Client: The target is UPF0122 protein KQ51_00102 from an unclassified Candidatus Izimaplasma, possibly a single domain of it: MNILEKSIELISLYDLYQELLTDKQKSYFESYYYDDYSLQEISDNNNVSRNAVHDLLKRTAKKLNDLESALHLKEENKKRQIIISKIRDINDNEDITNLINELEKVE

The starting binder is a nanobody: EVQLVESGGGLVQAGESLRLSCAASGSISSFGLIGWYRQPPGKQREGVAAILRNGRTLYAESVKGRFAISKANAKNTVYLQMNSLRPEDTAVYYCKVLDRGVFYWGQGTQVTVSS

Co-folded model of the target and the binder:
């Protein structure tokens, strides 16, 4: 998995789990991945060492992966979407279509 | 549900350019991420480019400086401009979006670059 794919994976986990992170973890993650700040820029803006920023981002990535390993929200969303797609492929009933649309909102 | 339709693929010669389009259902301004992936013949699918909700673009090293991702919110369309194409860029190209924790994929468009 290349660096781009690792970033996309982490962003997808962040999308699900960000409210379980500390404010500092969220701030550094968004500065790095969304605002395109370098480790040095984040370090300067927060008056910490570049290594401290790197370590916090690394711990944040680990926490996001640990949360998915325990809670499986991303994996369950993927499985649900596969099943919904199969149902849509064979369905021609408008009442069933409406129920499928409601099911997708439960996410 | 998000539906995605890619277009713009084709057969080109090395050094030429192509622009891929991905038309999305719903508003693309709400997606957390929109990206392009490709699957070369006999290889695993790999990430090519992405655009985040704040407009930041990301690229794989193999395409930096040659490919450019952009979006047109009014047209609900994401583009991949592919310049200086090489035979190793030959692949099925897929559009991918992140919406509320779920990824949606298009069905793909074939790009073939001959030498």
């Amino acid at each position: 998995m290349n660096i781009l794919e690792k970033s996309i994976e982490l962003i997808s986990l962040y999308d699900l789990y960000q409210e379980l992170l500390t404010d500092k973890q969220k701030s550094y993650f968004e500065s790095y991945y969304y605002d395109d700040y370098s480790l040095q820029e984040i370090s300067d803006n927060n008056n910490v060492s570049r290594n401290a920023v790197h370590d916090l981002l690394k711990r944040t990535a680990k926490k996001l992966n640990d949360l998915e390993s325990a809670l499986h929200l991303k994996e369950e969303n993927k499985k649900r979407q596969i099943i919904i797609s199969k149902i849509r492929d064979i369905n021609d009933n408008e009442d069933i279509t409406n129920l499928i649309n409601e099911l997708e909102k439960v996410e | 549900e998000v539906q995605l339709v890619e277009s713009g693929g084709g057969l080109v010669q090395a050094g030429e350019s192509l622009r891929l389009s991905c038309a999305a259902s719903g508003s693309i301004s709400s997606f957390g991420l929109i990206g392009w992936y490709r699957q070369p013949p006999g290889k695993q699918r790999e990430g090519v480019a992405a655009i985040l909700r704040n407009g930041r673009t990301l690229y794989a090293e193999s395409v930096k400086g040659r490919f450019a991702i952009s979006k047109a919110n009014a047209k609900n369309t994401v583009y991949l401009q592919m310049n200086s194409l090489r035979p190793e860029d030959t692949a099925v190209y897929y559009c991918k979006v992140l919406d509320r924790g779920v990824f949606y994929w298009g069905q793909g468009t074939q790009v073939t670059v001959s030498s």

Where does it sit?

Consultant: On a mostly helical surface. Numbering each chain sequentially, CDR2 meets target Leu4, Ile8, Ile11 and the stretch from Tyr32 to Asp36. CDR3 lies across target Ile8, Ser12 and Asp15, reaching Asn77 and Gln81, while CDR1 and the framework also touch Ile8. All structures and outcomes here come from computation, with no affinity measured. Each trial is compared with the reference, the best design so far.

Client: What happens with Arg56 to Leu and Leu58 to Met in CDR2?

Consultant: The design ranks worse and is dropped. Arg56 hydrogen-bonds to the target backbone at Tyr32 and Tyr33 and forms a salt bridge with Asp36, which leucine cannot do. Binder Leu58 rests on target Leu4. The variant has no reliable pose, so blaming the lost arginine is only an inference.

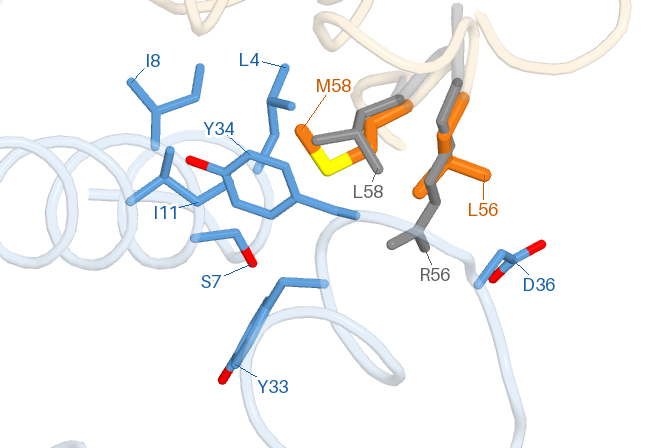
Arg56 to Leu and Leu58 to Met near target Leu4, Tyr33 and Asp36, with old side chains gray, new ones orange and target residues blue. Here and below, any dashes link polar atoms that lie close in one sampled model; some don't hold up in repeat predictions, and the text doesn't count them.

Client: And Asn54 to Ser, Leu58 to Met and Asp99 to Lys?

Consultant: Predicted binding is greatly improved, making this the reference. Ser54 keeps the packing and backbone hydrogen bond to target Tyr34, and Met58 still rests on target Leu4. In CDR3, Lys99 grazes target Asp15, where a positive charge may suit better than a negative one. Binder Arg53 also gains a salt bridge to target Glu30. This trial cannot divide the credit.

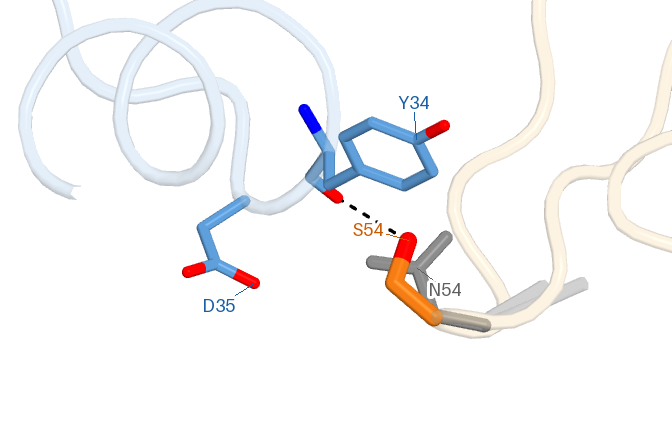
Asn54 to Ser beside target Tyr34 and Asp35.

Client: What about Arg53 to Tyr in CDR2?

Consultant: Predicted binding is essentially unchanged, so the reference stays. Tyrosine preserves the packing on target Tyr34 but gives up the salt bridge to Glu30, which apparently contributes little.

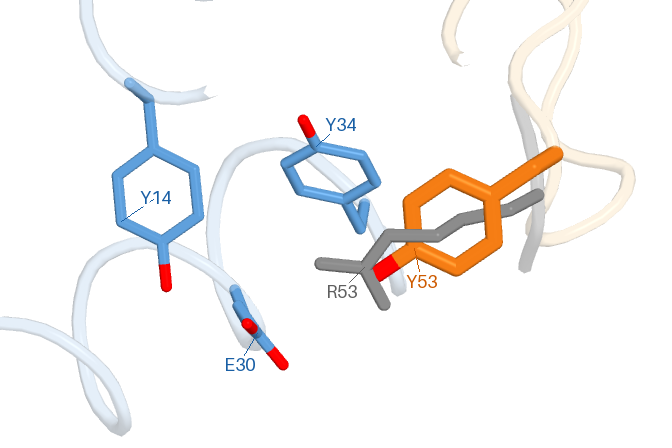
Arg53 to Tyr among target Tyr14, Glu30 and Tyr34.

Client: And Arg53 to His?

Consultant: It ranks about level, and Arg53 is retained. Histidine likewise lies against target Tyr34 without the bridge, suggesting a tolerant position in this design.

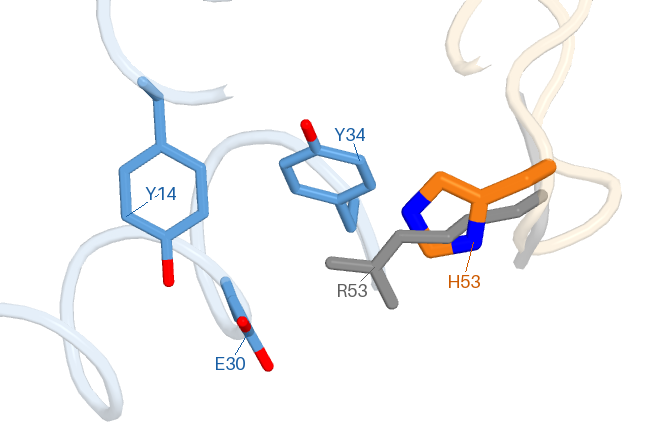
Arg53 to His among target Tyr14, Glu30 and Tyr34.

Client: Suppose Met58 goes back to Leu.

Consultant: That ranks worse, so Met58 stays. Both residues touch target Leu4, and the contacts don't explain the difference. The flexible, unbranched methionine may fit this hydrophobic patch more easily.

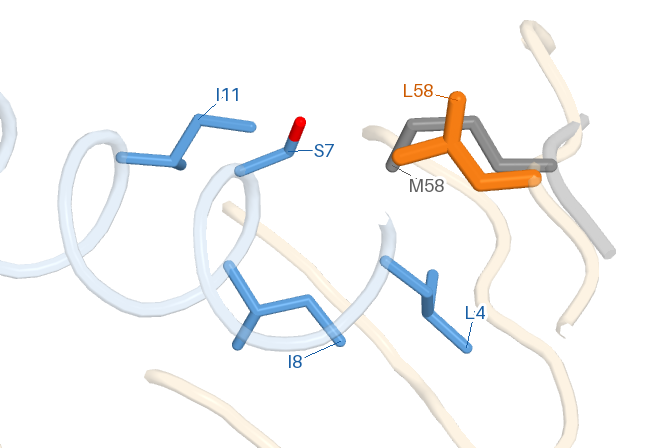
Met58 to Leu near target Leu4, Ile8 and Ile11.

Client: How about Met58 to Leu with Gly101 to Ser and Val102 to Arg in CDR3?

Consultant: Predicted binding is reduced, and none is kept. Ser101 adds a side-chain hydrogen bond to target Asp15, but binder Arg100 loses its backbone bond there. Where Val102 touches target Asn77, Arg102 leans on Gln81 and Glu107 and nears the like-charged Arg80. Leu58 is unfavorable alone, so the CDR3 substitutions cannot be judged separately.

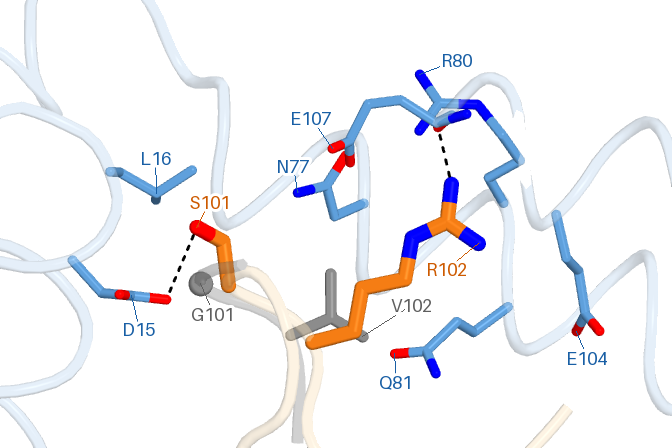
Val102 to Arg and Gly101 to Ser near target Asp15, Arg80, Gln81 and Glu107.

Client: What do Ser54 to Gly and Phe103 to Tyr do?

Consultant: The pair ranks far worse and is discarded. Gly54 loses the hold on target Tyr34. In CDR3, Tyr103 keeps the packing on target Ile8 and Ser12 and bonds to the Ile8 backbone, but leaves Lys74. A looser CDR2 or a poorly accommodated hydroxyl could be responsible.

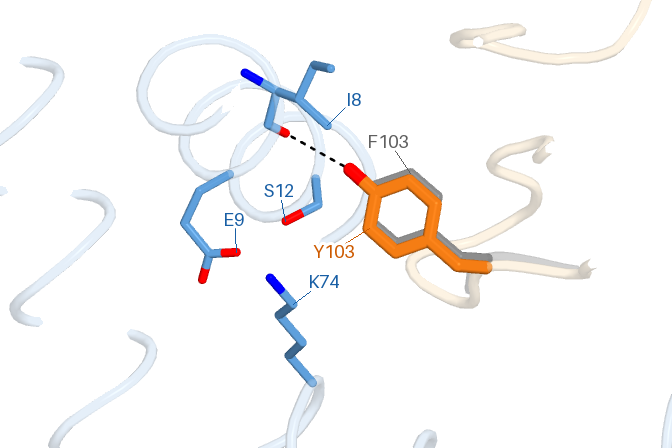
Phe103 to Tyr among target Ile8, Glu9, Ser12 and Lys74.

Client: And Lys96 to Gly, Arg100 to His and Gly101 to Asn, all in CDR3?

Consultant: The reference holds, as these rank worse. Gly96 loses lysine's faint contact with target Ile8 and Glu9, and His100 lacks arginine's backbone bond to Asp15. Asn101 adds packing on target Asp15 and Leu16, but binder Tyr37 and Leu98 slip off target Ile8 and Ile11, perhaps outweighing that gain.

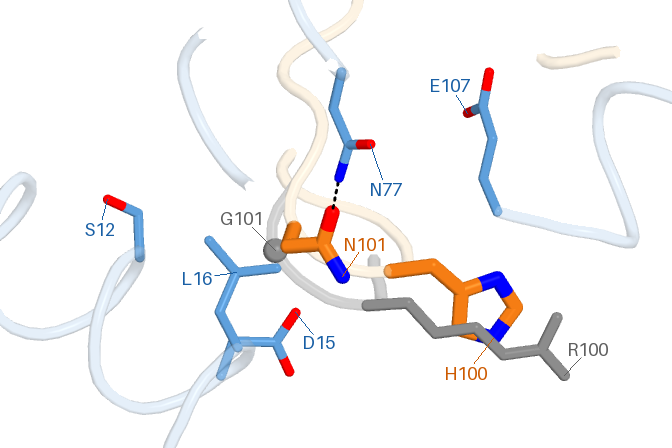
Gly101 to Asn and Arg100 to His near target Asp15, Leu16 and Asn77.

Client: What about Gly32 to Thr in CDR1?

Consultant: Predicted binding is improved, and this becomes the reference. Glycine only brushes target Tyr34, whereas threonine packs on Tyr34 and Asp15 and hydrogen-bonds to Asp15. A small polar side chain seems to fill available space and give the carboxylate a partner, outweighing binder Arg53's lost contacts with target Glu30 and Tyr34.

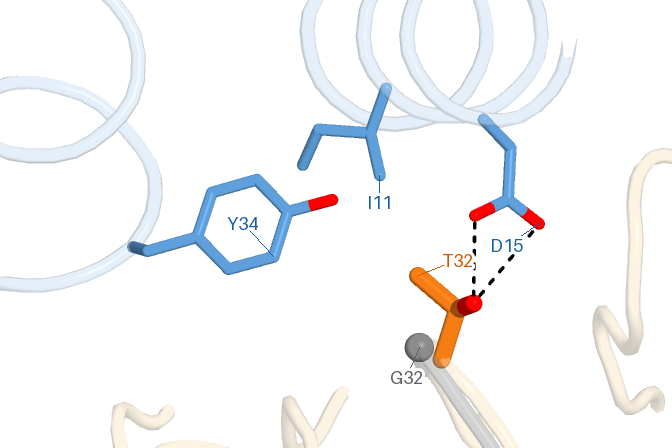
Gly32 to Thr beside target Ile11, Asp15 and Tyr34.

Client: How do Leu98 to Gln, Arg100 to Ser and Gly101 to Arg fare in CDR3?

Consultant: They rank much worse and are rejected. Gln98 trades packing on target Ile11, Ser12 and Asp15 for a hydrogen bond to Asp15. Positions 100 and 101 lose their backbone bonds to that aspartate, though Arg101 bridges to target Glu107. Binder Thr32 also loses its contacts, so disruption around Asp15 is a plausible cause.

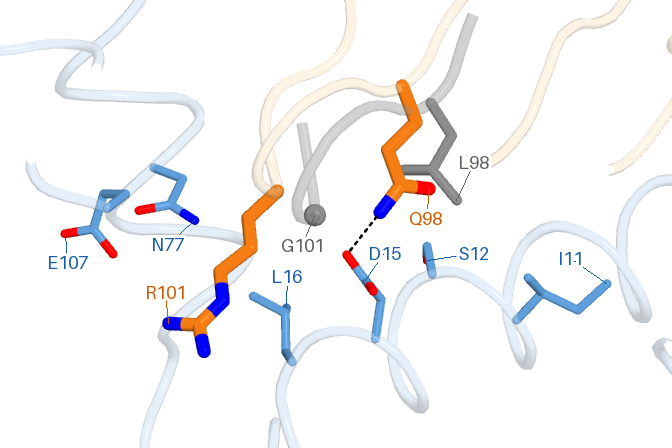
Gly101 to Arg and Leu98 to Gln near target Ser12, Asp15 and Glu107.

Client: And Ala50 to Leu with Met58 to Leu in CDR2?

Consultant: Predicted binding is sharply reduced, and neither is kept. No dependable pose emerges. Ala50 sits against target Ile8, where leucine may be too large, although Leu58 carries its own penalty.

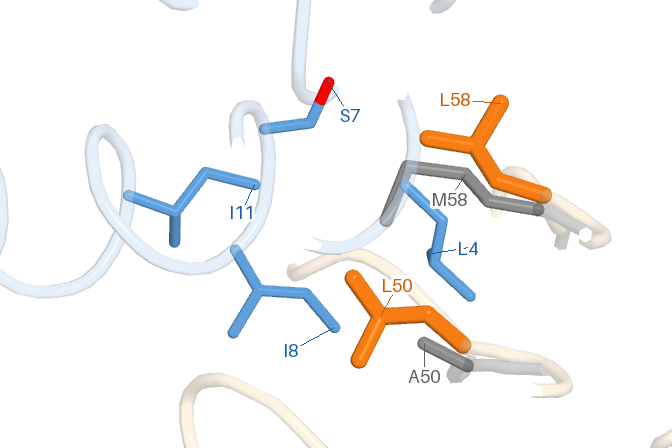
Met58 to Leu and Ala50 to Leu, overlaid on the earlier design's pose, near target Leu4 and Ile8.

Client: What about Ala50 to Arg alone?

Consultant: It ranks far worse, so alanine stays. The binder adopts a different pose, with Arg50 forming salt bridges to target Glu30 and Asp35. Together with the leucine variant, this suggests there is little room against target Ile8.

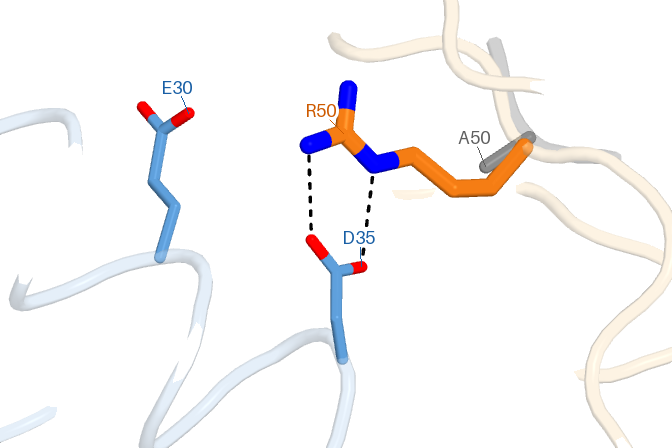
Ala50 to Arg near target Glu30 and Asp35, with the old binder overlaid on the new pose.

Client: What follows from Ser30 to Glu in CDR1 and Leu98 to Asp?

Consultant: The design ranks better and takes over as the reference. Neither residue at binder position 30 makes a lasting contact. Asp98 replaces leucine's broader packing with a close contact and hydrogen bond to target Ser12. Binder Thr32 and Leu33 now reach target Ile11, and binder Arg53 bridges to Asp15, while Thr32 and Ser54 ease off target Tyr34. This repacking may explain the gain, but neither substitution is isolated.

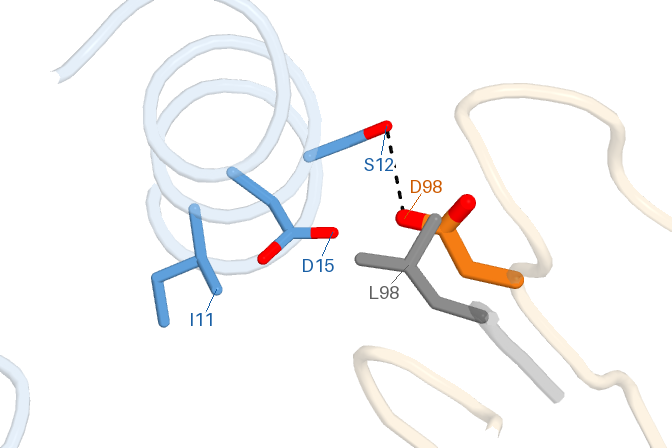
Leu98 to Asp beside target Ile11, Ser12 and Asp15.

Client: And Arg56 to Tyr?

Consultant: Predicted binding is reduced, so Arg56 remains. Tyrosine touches target Tyr34 and hydrogen-bonds to Asp36, but loses the salt bridge and the backbone bonds to Tyr32 and Tyr33. Binder Thr32 and Leu33 also leave target Ile11. One hydroxyl seems a poor replacement for a charged group with several hydrogen-bond donors.

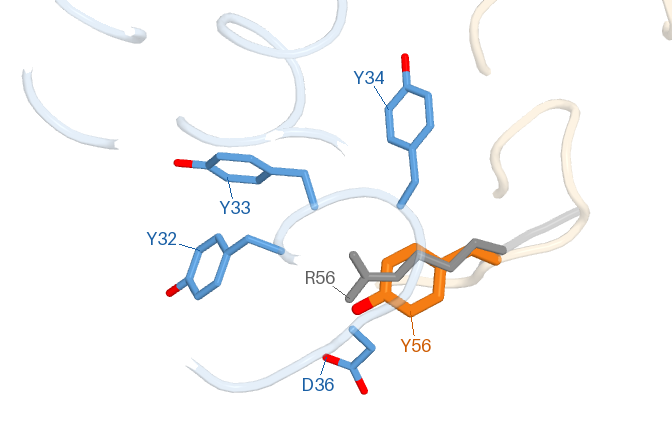
Arg56 to Tyr beside target Tyr32, Tyr33, Tyr34 and Asp36.

Client: How about Thr32 to Trp and Ser54 to Val?

Consultant: These rank worse and are not carried forward. Trp32 keeps threonine's contacts with target Ile11 and Asp15 and adds Ser12, while Val54, like serine, only skims Tyr34. Binder Lys99 and Arg100 gain polar contacts, but Arg53 loses its bridge to target Asp15 and Asp98 its bond to Ser12. The large ring may displace its neighbors.

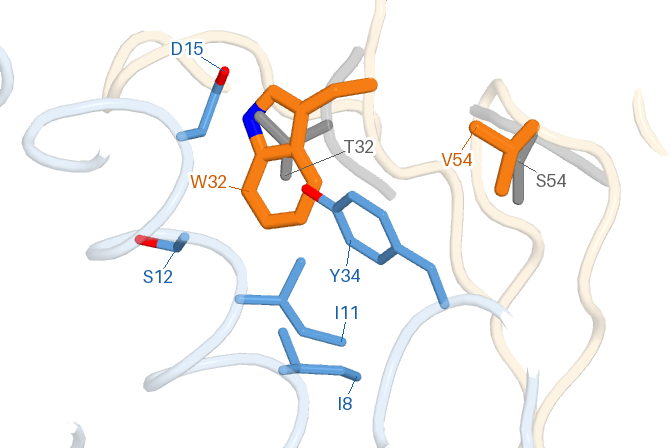
Thr32 to Trp and Ser54 to Val near target Ile11, Ser12, Asp15 and Tyr34.

Client: And Leu52 to Tyr, Arg56 to Phe and Gly101 to Thr?

Consultant: Predicted binding is greatly reduced, leaving the reference in place. The pose shifts. Tyr52 still meets target Ile11 and Tyr34, but Phe56 merely rests on Asp36, without arginine's polar bonds. Thr101 touches target Glu107 instead of grazing Ser12, Leu16 and Lys74. Losing Arg56 probably contributes, as it does with tyrosine there.

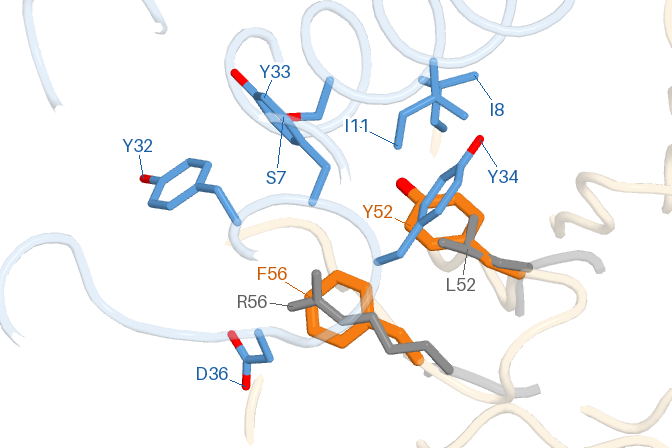
Arg56 to Phe and Leu52 to Tyr near target Ile11, Tyr34 and Asp36.

Client: What does Tyr104 to Phe do in CDR3?

Consultant: The ranking is practically unchanged, and Tyr104 stays. The ring still lies on target Gln81, so the lost hydrogen bond to it appears dispensable.

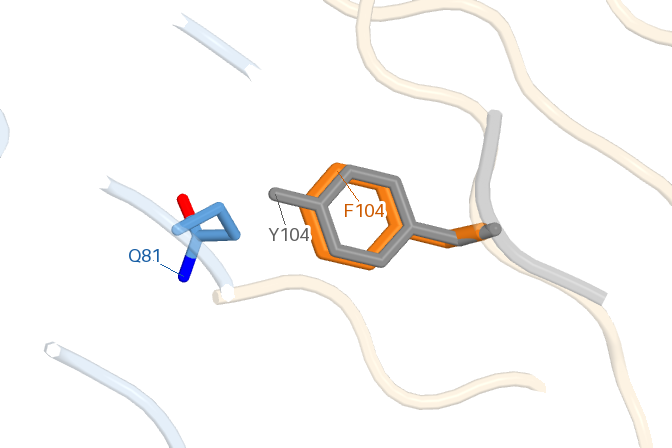
Tyr104 to Phe beside target Gln81.

Client: And Asp98 to Phe?

Consultant: That ranks far worse, so aspartate is retained. Phenylalanine contacts target Ser12 and Asp15 but cannot hydrogen-bond to Ser12. Binder Arg53 loses its bridge to target Asp15, and Thr32 leaves Ile11. Since leucine is tolerated here in earlier references, the ring's bulk may matter as well as the missing bond.

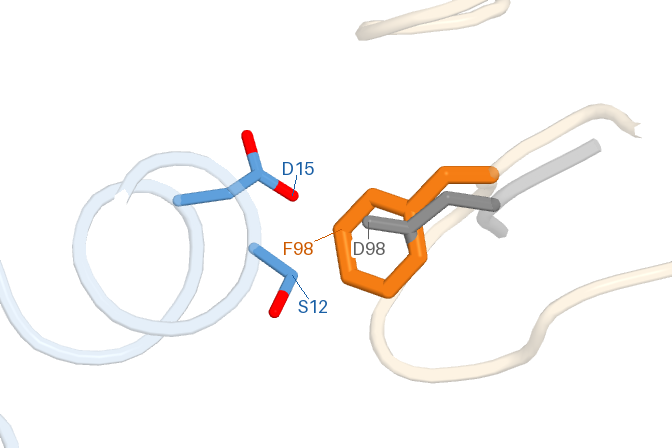
Asp98 to Phe beside target Ser12 and Asp15.

Client: Which design is best overall?

Consultant: The one carrying Ser30 to Glu, Gly32 to Thr, Asn54 to Ser, Leu58 to Met, Leu98 to Asp and Asp99 to Lys. It ranks far better than the start, with a confidently predicted interface: EVQLVESGGGLVQAGESLRLSCAASGSISEFTLIGWYRQPPGKQREGVAAILRSGRTMYAESVKGRFAISKANAKNTVYLQMNSLRPEDTAVYYCKVDKRGVFYWGQGTQVTVSS

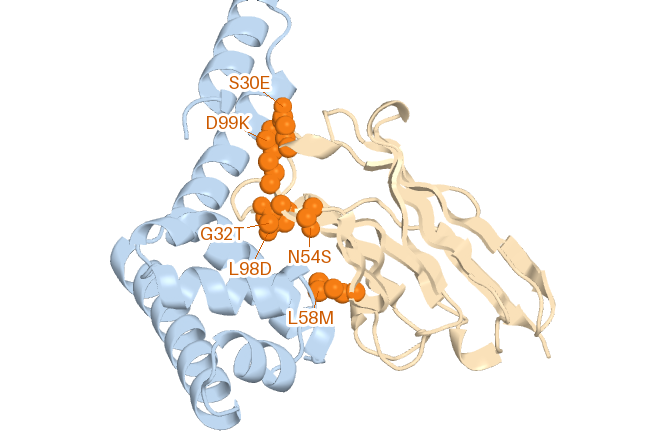
The final complex, with the target pale blue, the binder pale orange and side chains that differ from the start as orange spheres.

Client: So what does this target want from a binder?

Consultant: The predictions favor hydrophobic cover for target Leu4, Ile8 and Ile11, supplied by binder Leu33, Tyr37, Leu52, a small Ala50 and methionine rather than leucine at 58. They favor Arg56 against target Asp36 and the nearby backbone, and compact polar residues in the center: Thr32 for target Asp15 and Asp98 for Ser12. In CDR3, Arg100 meets target Asn77 and Glu107, Phe103 covers Ser12, and either tyrosine or phenylalanine at 104 suits Gln81.

They argue against enlarging Ala50, replacing Arg56 or placing a large ring at 98. Bulk at 32 and side chains at 101 also fare poorly, though only in combinations. An added hydrogen bond or salt bridge is no guarantee of better predicted binding, especially when neighboring contacts are lost.